# Editing an antibody Fv against a Paracoccaceae monooxygenase

The target is a monooxygenase from Paracoccaceae: MNSPHFAGVLAKPVKAFVYAEMQVSVPFENAPWRDRNPVLKTQPGLLAKTWLSGLRTNTLGGFYAFDSVETAWAYALDVVPKTAIAVQAAPYTRVFNASQSEEANRYSNSPYFD

The starting Fv, with its heavy (H:) and light (L:) chains each numbered sequentially, is: VH: QVQLQESGPGLVKPSETLSLTCTVSGGSVSSRLYFWGWIRQPPGKGLEWIGSIVYRLPPDYNPSLKSRVTISVDTSKNQFSLKMNSMTAADTAVYYCARQQFLVQEGGEFRYYNIFAYWGQGTLVTVSS VL: QSALTQPPSVSGAPGQRVAISCTGSSANIGGGNSFHWYQQLPRTAPKLLIYGGSNRPSGVPDRFSGSQSGTSASLVITGLQPEDEADYFCQSYDIYTFISVFGTGTKVTVL

Modelled complex:
């Protein structure tokens, strides 16, 4: 299979996830994704971000796939707090192992484990 | 009202390390509402951001200077400091410390700003043998 | 590239209009970053003049105005006065990389 779609879903196996949200009242049509996404391409270890807009929670955030536990923690501990200060919002962050859940996620057709 | 004061040597020999300190009064360096920055201005030239720090998080540095710059905070003296290794004549400049302030503008797309709201008076550092 | 591009100098007679451009690249500035302007009078530290492209802090005369589009910004001084003779710097900040970039500076001369 030489389709760019199949080869380009993730550049490397996912090893960790980060969930991060900011407590902000920003409808998604006003979210700064056009400015943020090019910068995310330079984030060490980041394989993909899924943008999330909270329903009735006044939250804007993302689900991030990383190529290592180390790069996931660096993002969660160093980047997320600075961003929260810059946007003047309370953050909520969790870091998850992806390797241990691989079989379960393949069974459930998670796109992160193609 | 916050005030910032630079201190350190006015003369540094080539290849040596510059060490400057900014003393903050009327505010706290441990306030995580602000970034604390260093900016320099070579004589007759423009401003160059060196780096910034917020308490207990890793500093951010100008990529062109990153390999030789260290910024740190000393909460016991209410100061933040700059060290710059391997000084050359090209590093001769007025060095400023400043407090960065974040602002949010709502309406349509949300806009997040960062401005240098308060500056020290600046200190001239000359690199000469 | 670590600096925003500005003309080195502009000049005008008292009462006239001058404009100062500030241009970045996509590497320096994301499309949604805002431009800020500082006035530096001789032998003083810079002072904030315009923020967020067009907002004036309290105490800044309304003859100073700003605008921005894409990776470019403009500062306009109308009704130019002798005390406006200074260096002017633009600045941008990337809230995702936490990098600040200043412009090369523009000397305004009042003739």
């Amino acid at each position: 299979m030489n389709s760019p779609h199949f080869a380009g879903v993730l550049a490397k196996p996912v090893k960790a996830f980060v969930y991060a949200e900011m407590q902000v009242s920003v409808p998604f049509e006003n979210a700064p994704w056009r400015d943020r996404n090019p910068v995310l391409k330079t984030q060490p270890g980041l394989l993909a971000k899924t943008w999330l807009s909270g329903l009735r929670t006044n939250t804007l955030g993302g689900f991030y796939a990383f190529d290592s536990v180390e790069t996931a923690w660096a993002y969660a501990l160093d980047v997320v707090p600075k961003t929260a200060i810059a946007v003047q919002a309370a953050p909520y962050t969790r870091v998850f192992n992806a390797s241990q859940s691989e079989e379960a996620n393949r069974y459930s057709n998670s796109p992160y484990f193609d | 009202q916050v005030q910032l004061q630079e201190s350190g040597p006015g003369l540094v020999k080539p290849s040596e390390t510059l060490s400057l300190t900014c003393t903050v009064s009327g505010g706290s360096v441990s306030s995580r509402l602000y970034f604390w920055g260093w900016i320099r201005q070579p004589p007759g030239k423009g401003l160059e951001w060196i780096g910034s720090i917020v308490y207990r998080l890793p500093p951010d540095y100008n990529p062109s200077l990153k390999s030789r710059v260290t910024i740190s905070v000393d909460t016991s003296k209410n100061q933040f400091s700059l060290k710059m290794n391997s000084m050359t004549a090209a590093d001769t400049a007025v060095y400023y410390c400043a407090r960065q302030q974040f602002l949010v503008q709502e309406g349509g797309e949300f806009r997040y700003y960062n401005i240098f709201a308060y500056w020290g008076q600046g200190t001239l550092v000359t690199v000469s043998s | 590239q670590s600096a925003l591009t500005q003309p080195p100098s502009v000049s005008g007679a008292p009462g006239q209009r001058v404009a100062i451009s500030c241009t970045g690249s996509s590497a320096n500035i994301g499309g949604g970053n805002s431009f800020h302007w500082y006035q530096q009078l001789p032998r003083t530290a810079p002072k904030l003049l315009i923020y967020g492209g067009s907002n004036r802090p309290s105490g800044v005369p309304d003859r100073f105005s700003g605008s921005q589009s894409g990776t470019s910004a403009s500062l306009v001084i109308t009704g130019l006065q002798p005390e406006d003779e200074a260096d002017y710097f633009c600045q941008s900040y990337d809230i995702y990389t936490f990098i600040s970039v200043f412009g090369t500076g523009t000397k305004v001369t009042v003739l």

All structures and outcomes here are computed predictions, and none has been tested experimentally.

## H:G108S

H:Gly108, in CDR-H3, makes a backbone hydrogen bond to the target's Asn30. If we introduce a serine here, predicted binding holds about steady, and the starting design remains the incumbent, the best design so far.

The serine only grazes Asn30 and the hydrogen bond is gone, while L:Tyr96 picks up a contact with target Asp35. The two changes may offset each other, or the bond may be worth little.

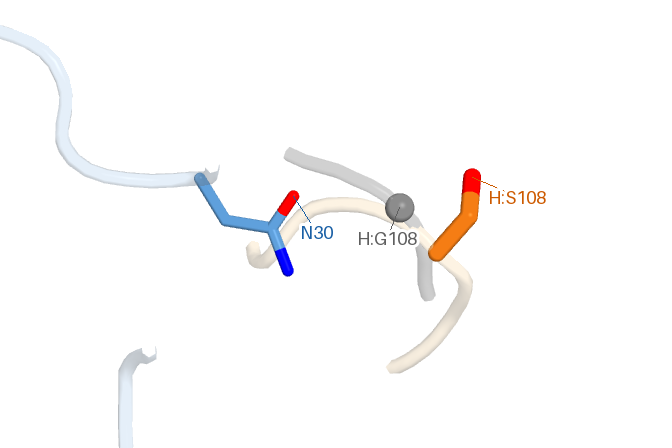
H:G108S beside target Asn30, with the old side chain in gray, the new one in orange and the target in blue. The close-ups each come from a single predicted structure, whose polar contacts are dashed; some don't hold up in repeat predictions, and the text doesn't count them.

## L:Y96F

L:Tyr96, in CDR-L3, lies against Arg36 and Val39 on a target helix, and this edit removes only its hydroxyl. Predicted affinity improves, and the mutant becomes the incumbent.

The phenylalanine keeps both partners and adds target Pro32 and Asp35. Elsewhere, H:Phe102 gains target Gln88, H:Phe110 gains Pro32 and L:Thr97 gains Val39, while H:Glu109 no longer sits near the like charge of Asp35. A hydroxyl is costly to bury without a partner, so the plain ring probably settles more easily against this patch and lets its neighbours adjust.

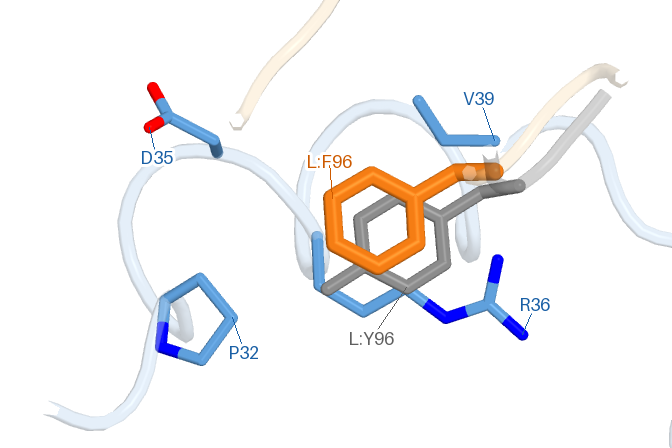
L:Y96F with target Pro32, Asp35, Arg36 and Val39.

## H:F102Y

H:Phe102, in CDR-H3, contacts the target's Ile85, Ala86 and Gln88, with a backbone hydrogen bond to the last. For the tyrosine mutant, the computed call is essentially unchanged binding, so we keep phenylalanine.

The tyrosine rests on target Val87 and Gln88, giving up the other contacts and the hydrogen bond, and H:Val104 loses Gln88. In return, H:Phe35 reaches Ala86, H:Asn114 bonds to the Ala86 backbone, and L:Ile95 meets Val87. It looks like an even trade.

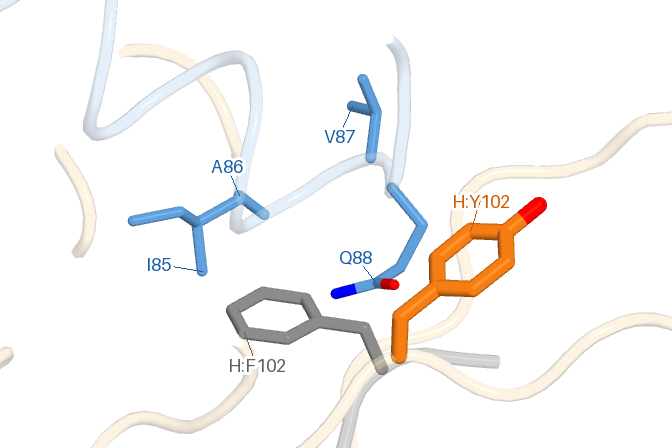
H:F102Y with target Ile85, Ala86, Val87 and Gln88.

## H:F110L

H:Phe110, further along CDR-H3, covers Val26 and Pro32, both in loop regions of the target. If we put leucine in its place, modelled binding stays about level, and the incumbent stands.

Leucine holds on to Val26 but loses Pro32. A smaller hydrophobic side chain seems sufficient, which suggests that this ring's contact with the proline contributes little.

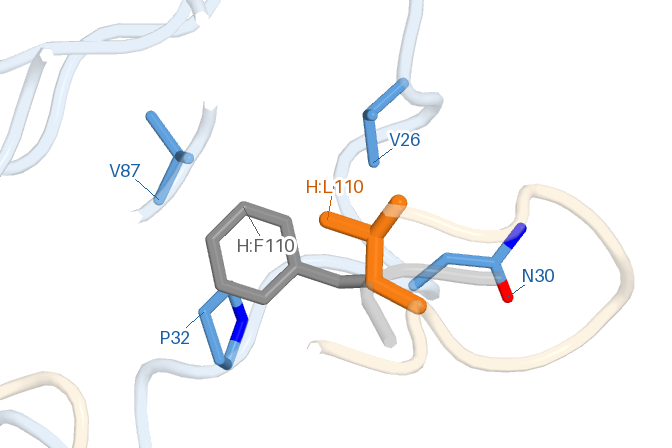
H:F110L with target Val26, Asn30, Pro32 and Val87.

## L:F98A

L:Phe98, in CDR-L3, sits against the target's helical residues Lys82 and Thr83. Alanine cuts it back to a methyl group. Predicted affinity falls far below the incumbent's, and the edit is dropped.

The mutant cannot be placed on the target with confidence, so there are no new contacts to interpret. The ring probably serves as an anchor, covering the aliphatic stem of the lysine and the neighbouring threonine.

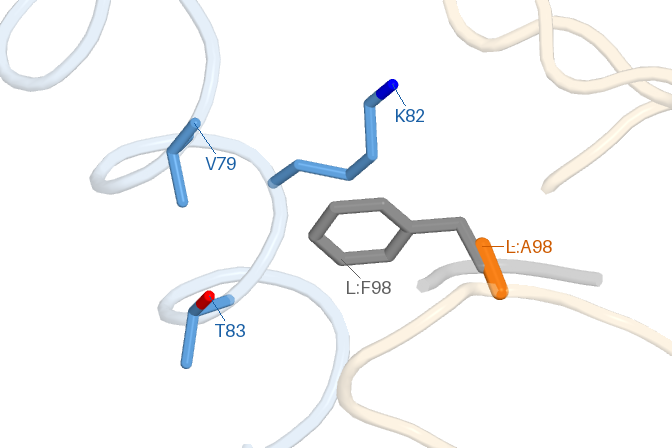
L:F98A with target Val79, Lys82 and Thr83.

## H:V104L + L:F98Y

This mutant lengthens H:Val104, a CDR-H3 residue touching target Gln88, and adds a hydroxyl to L:Phe98, the ring on target Lys82 and Thr83. The call for the pair is weaker predicted binding, and neither edit is kept.

H:Leu104 finds no stable contact. L:Tyr98 still lies on Lys82, but now hydrogen bonds to Thr83 instead of packing against it. That bond may not repay the cost of taking a hydroxyl out of water, or the lost Gln88 contact may matter. With both edits made together, we cannot assign the loss to either.

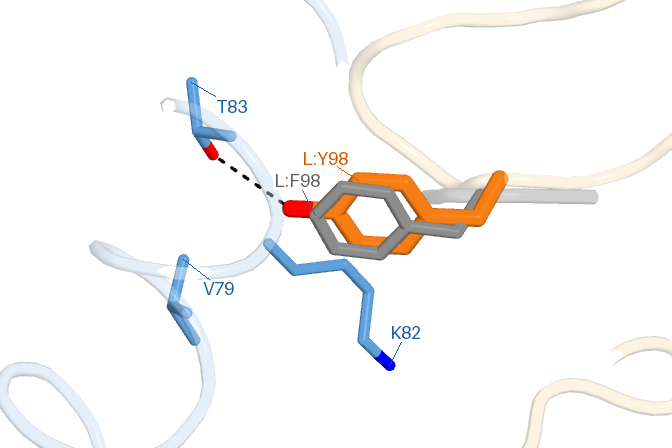
L:F98Y with target Val79, Lys82 and Thr83.

## L:F98L

Here L:Phe98, on target Lys82 and Thr83, exchanges its ring for a branched hydrophobic side chain. With leucine in place, we see much looser predicted binding, and phenylalanine stays.

As with alanine, no reliable binding pose emerges. Hydrophobicity alone appears insufficient, and the site probably needs the reach or flat face of the ring. The same substitution is tolerated at H:Phe110, so its cost depends on the surroundings.

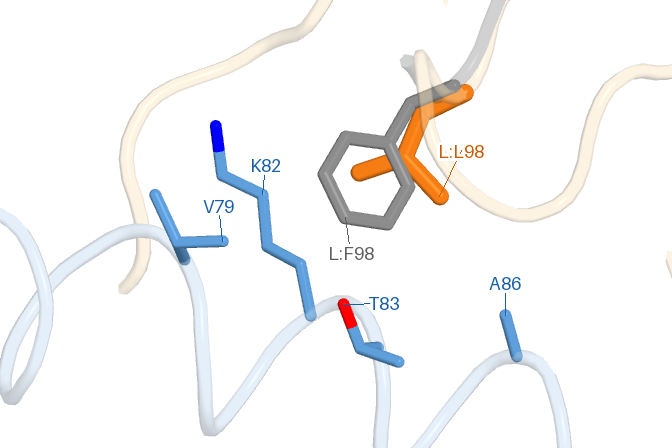
L:F98L with target Val79, Lys82, Thr83 and Ala86.

## H:F102I

Isoleucine replaces H:Phe102, which touches target Ile85, Ala86 and Gln88 and makes a backbone hydrogen bond to Gln88. Predicted affinity is retained, with no clear gain, so the incumbent is unchanged.

The isoleucine keeps Ala86 and Gln88 but loses Ile85 and the hydrogen bond, while H:Phe35 again picks up Ala86. Taken with the tyrosine result, this suggests that the position accepts bulky side chains of different shapes, perhaps because neighbours compensate.

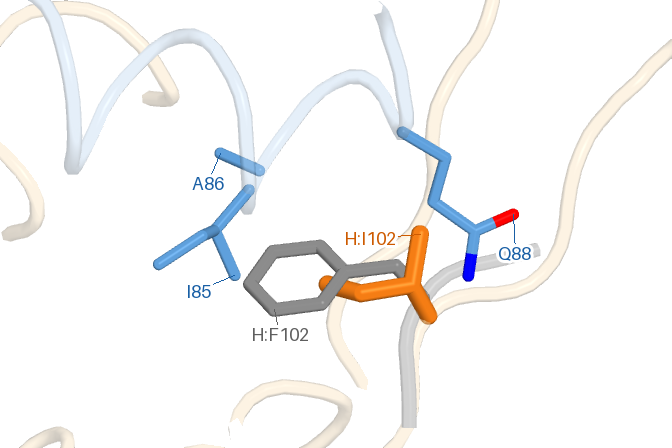
H:F102I with target Ile85, Ala86 and Gln88.

## L:G31P

L:Gly31, in CDR-L1, only brushes the target's Asp35, and proline would restrict its flexible backbone. The computed verdict is about the same binding, and the edit is not carried forward.

Proline's contact with Asp35 is just as marginal. Stiffening a loop can lower the entropic cost of binding, but no net benefit is apparent here.

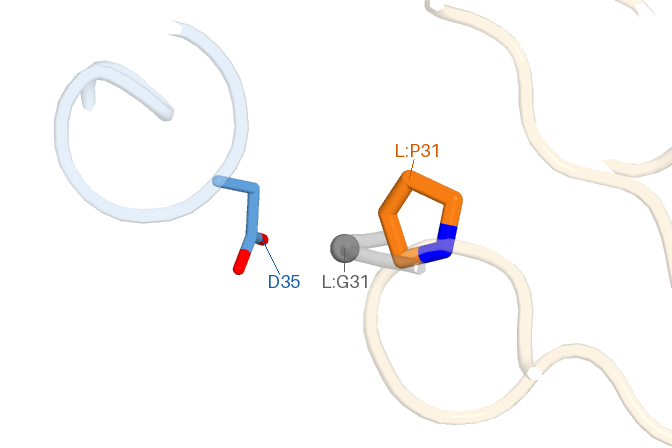
L:G31P near target Asp35, with the old binder laid onto the new pose.

## L:F98T

This edit puts a small, polar, beta-branched residue where L:Phe98 meets target Lys82 and Thr83. If we introduce it, predicted binding loosens, and the incumbent keeps its ring.

Threonine makes no persistent contact with the target, and H:Phe110 loses target Pro32. This again fits a need for a large, flat side chain. The contacts do not explain why threonine costs less than alanine or leucine.

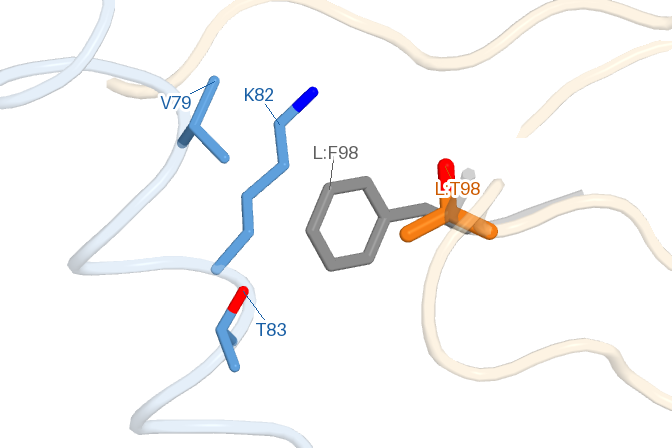
L:F98T with target Val79, Lys82 and Thr83.

## H:P58S

H:Pro58, in CDR-H2, rests against target Asp78 and makes a backbone hydrogen bond to target Lys82. With serine there, computed affinity improves, and this mutant, which also carries L:Y96F, becomes the incumbent.

The serine hydrogen bonds to both Asp78 and Lys82, through backbone and side chain alike. Proline has neither an amide hydrogen nor a polar side chain, so serine probably suits this charged pair better by supplying both. Its hydroxyl can donate to a carboxylate and accept from a lysine.

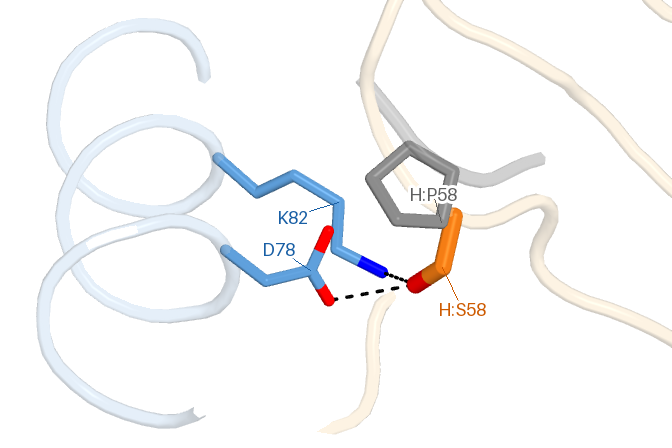
H:P58S with target Asp78 and Lys82.

## H:R32D

H:Arg32, in CDR-H1, makes only glancing contact with target Pro81 and Ile85, and aspartate reverses its charge. The predicted call is no real change in binding, so arginine remains.

The aspartate just skims Ile85. Neither residue forms a salt bridge with the target, which probably explains why the sign of the charge matters so little at this edge of the interface.

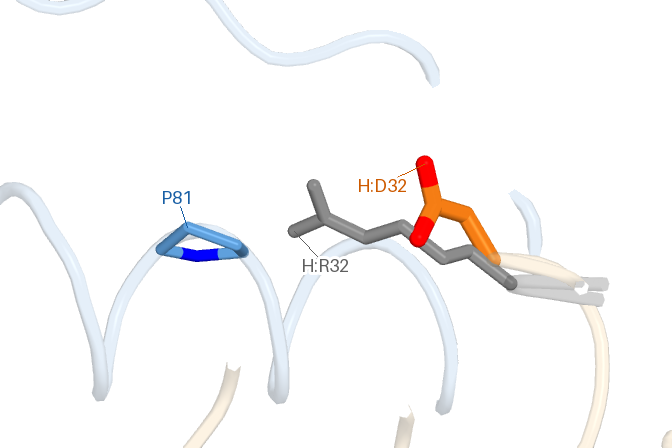
H:R32D near target Pro81.

## H:L33N + H:Y113T

H:Leu33, in CDR-H1, scarcely reaches target Ile85, and H:Tyr113, in CDR-H3, has no consistent target contact. If we introduce asparagine and threonine respectively, we see tighter predicted binding, and both edits pass into the new incumbent.

H:Asn33 lightly touches target Ile85 and Gln88, while H:Thr113 still has no lasting partner on the target, so direct contacts do not account for the gain. The smaller, more polar side chains might change how the loops settle, but that is conjecture, and neither edit can be credited alone.

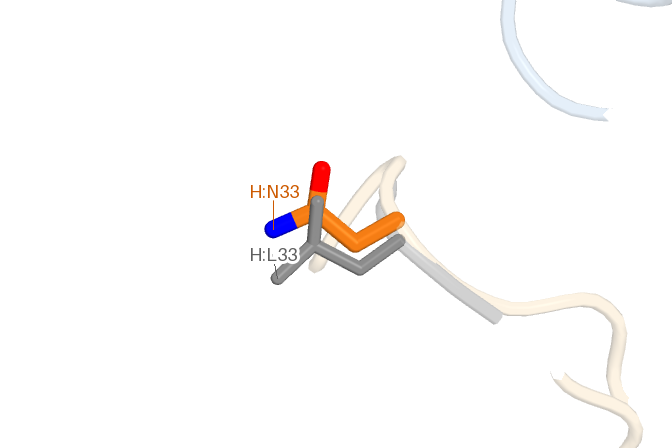
H:L33N, with no target residue close enough to be drawn.

## L:G32V + L:F35I

L:Gly32 and L:Phe35 both belong to CDR-L1, and in the incumbent neither holds a stable contact with the target. With valine and isoleucine in their places, expected affinity stays about where it is, and the pair is not adopted.

L:Val32 now reaches target Pro32, while L:Ile35 remains without a steady partner. Pro32 already contacts L:Phe96, so further cover may add little, although the two edits could also be cancelling each other.

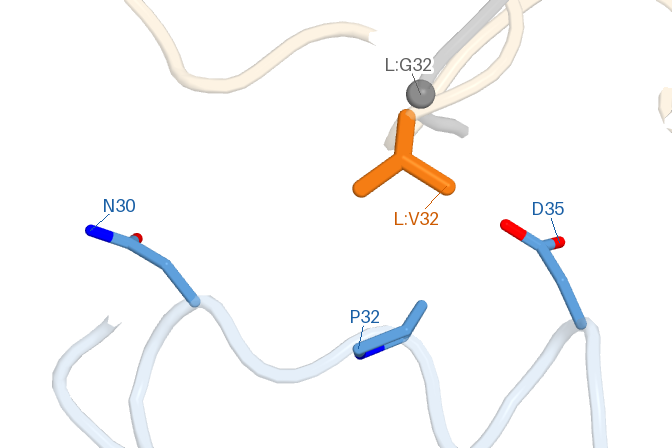
L:G32V with target Asn30, Pro32 and Asp35.

## L:Y96F + H:P58S + H:L33N + H:Y113T

The best design overall carries these four edits. It is predicted to bind far better than the starting Fv, and its interface is modelled with confidence.

Its sequence is: VH: QVQLQESGPGLVKPSETLSLTCTVSGGSVSSRNYFWGWIRQPPGKGLEWIGSIVYRLSPDYNPSLKSRVTISVDTSKNQFSLKMNSMTAADTAVYYCARQQFLVQEGGEFRYTNIFAYWGQGTLVTVSS VL: QSALTQPPSVSGAPGQRVAISCTGSSANIGGGNSFHWYQQLPRTAPKLLIYGGSNRPSGVPDRFSGSQSGTSASLVITGLQPEDEADYFCQSYDIFTFISVFGTGTKVTVL

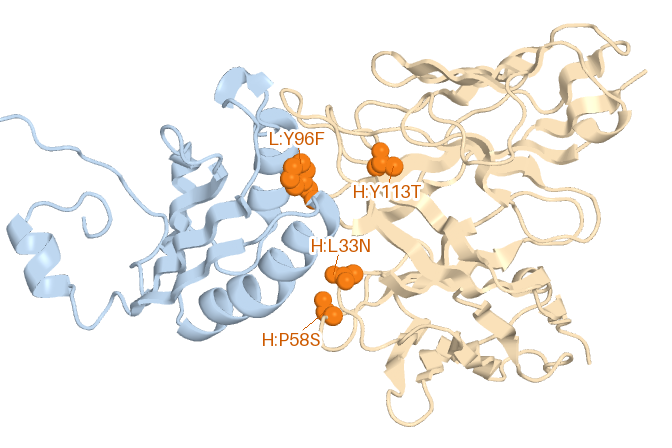
The whole final complex, with the target in pale blue, the binder in pale orange and the side chains that differ from the start as orange spheres.

## What this target wants from a binder

The predictions favor a binder that combines packing and polar contacts along the target's helical stretch from Asp78 to Val87. Target Lys82 is central: H:Phe35, H:Leu57 and L:Phe98 lie against it, H:Asp60 forms a salt bridge with it, and H:Ser58 hydrogen bonds to it and to Asp78. Phenylalanine is the preferred residue at L:98, and a small hydrogen-bonding side chain does better than proline at H:58. Further along, H:Phe35, H:Val54, H:Phe102 and L:Ile95 cover target Ile85 and Ala86, with tyrosine or isoleucine also acceptable at H:102. The roles of H:35, H:54, H:57, H:60 and L:95 rest on modelled contacts alone, since none is varied.

On the second patch, formed by target Pro32, Asp35, Arg36 and Val39, the predictions favor phenylalanine over tyrosine at L:96. Nearby, either phenylalanine or leucine at H:110 serves to cover target Val26. They also favor H:Asn33 and H:Thr113 as a pair, for reasons the contacts leave open.

The main thing to avoid is removing the ring at L:98, and even tyrosine there is suspect, though it is tested only alongside H:V104L. Reversing the charge at H:32 or replacing the glycines at H:108, L:31 and L:32, the last together with L:F35I, brings no clear predicted benefit.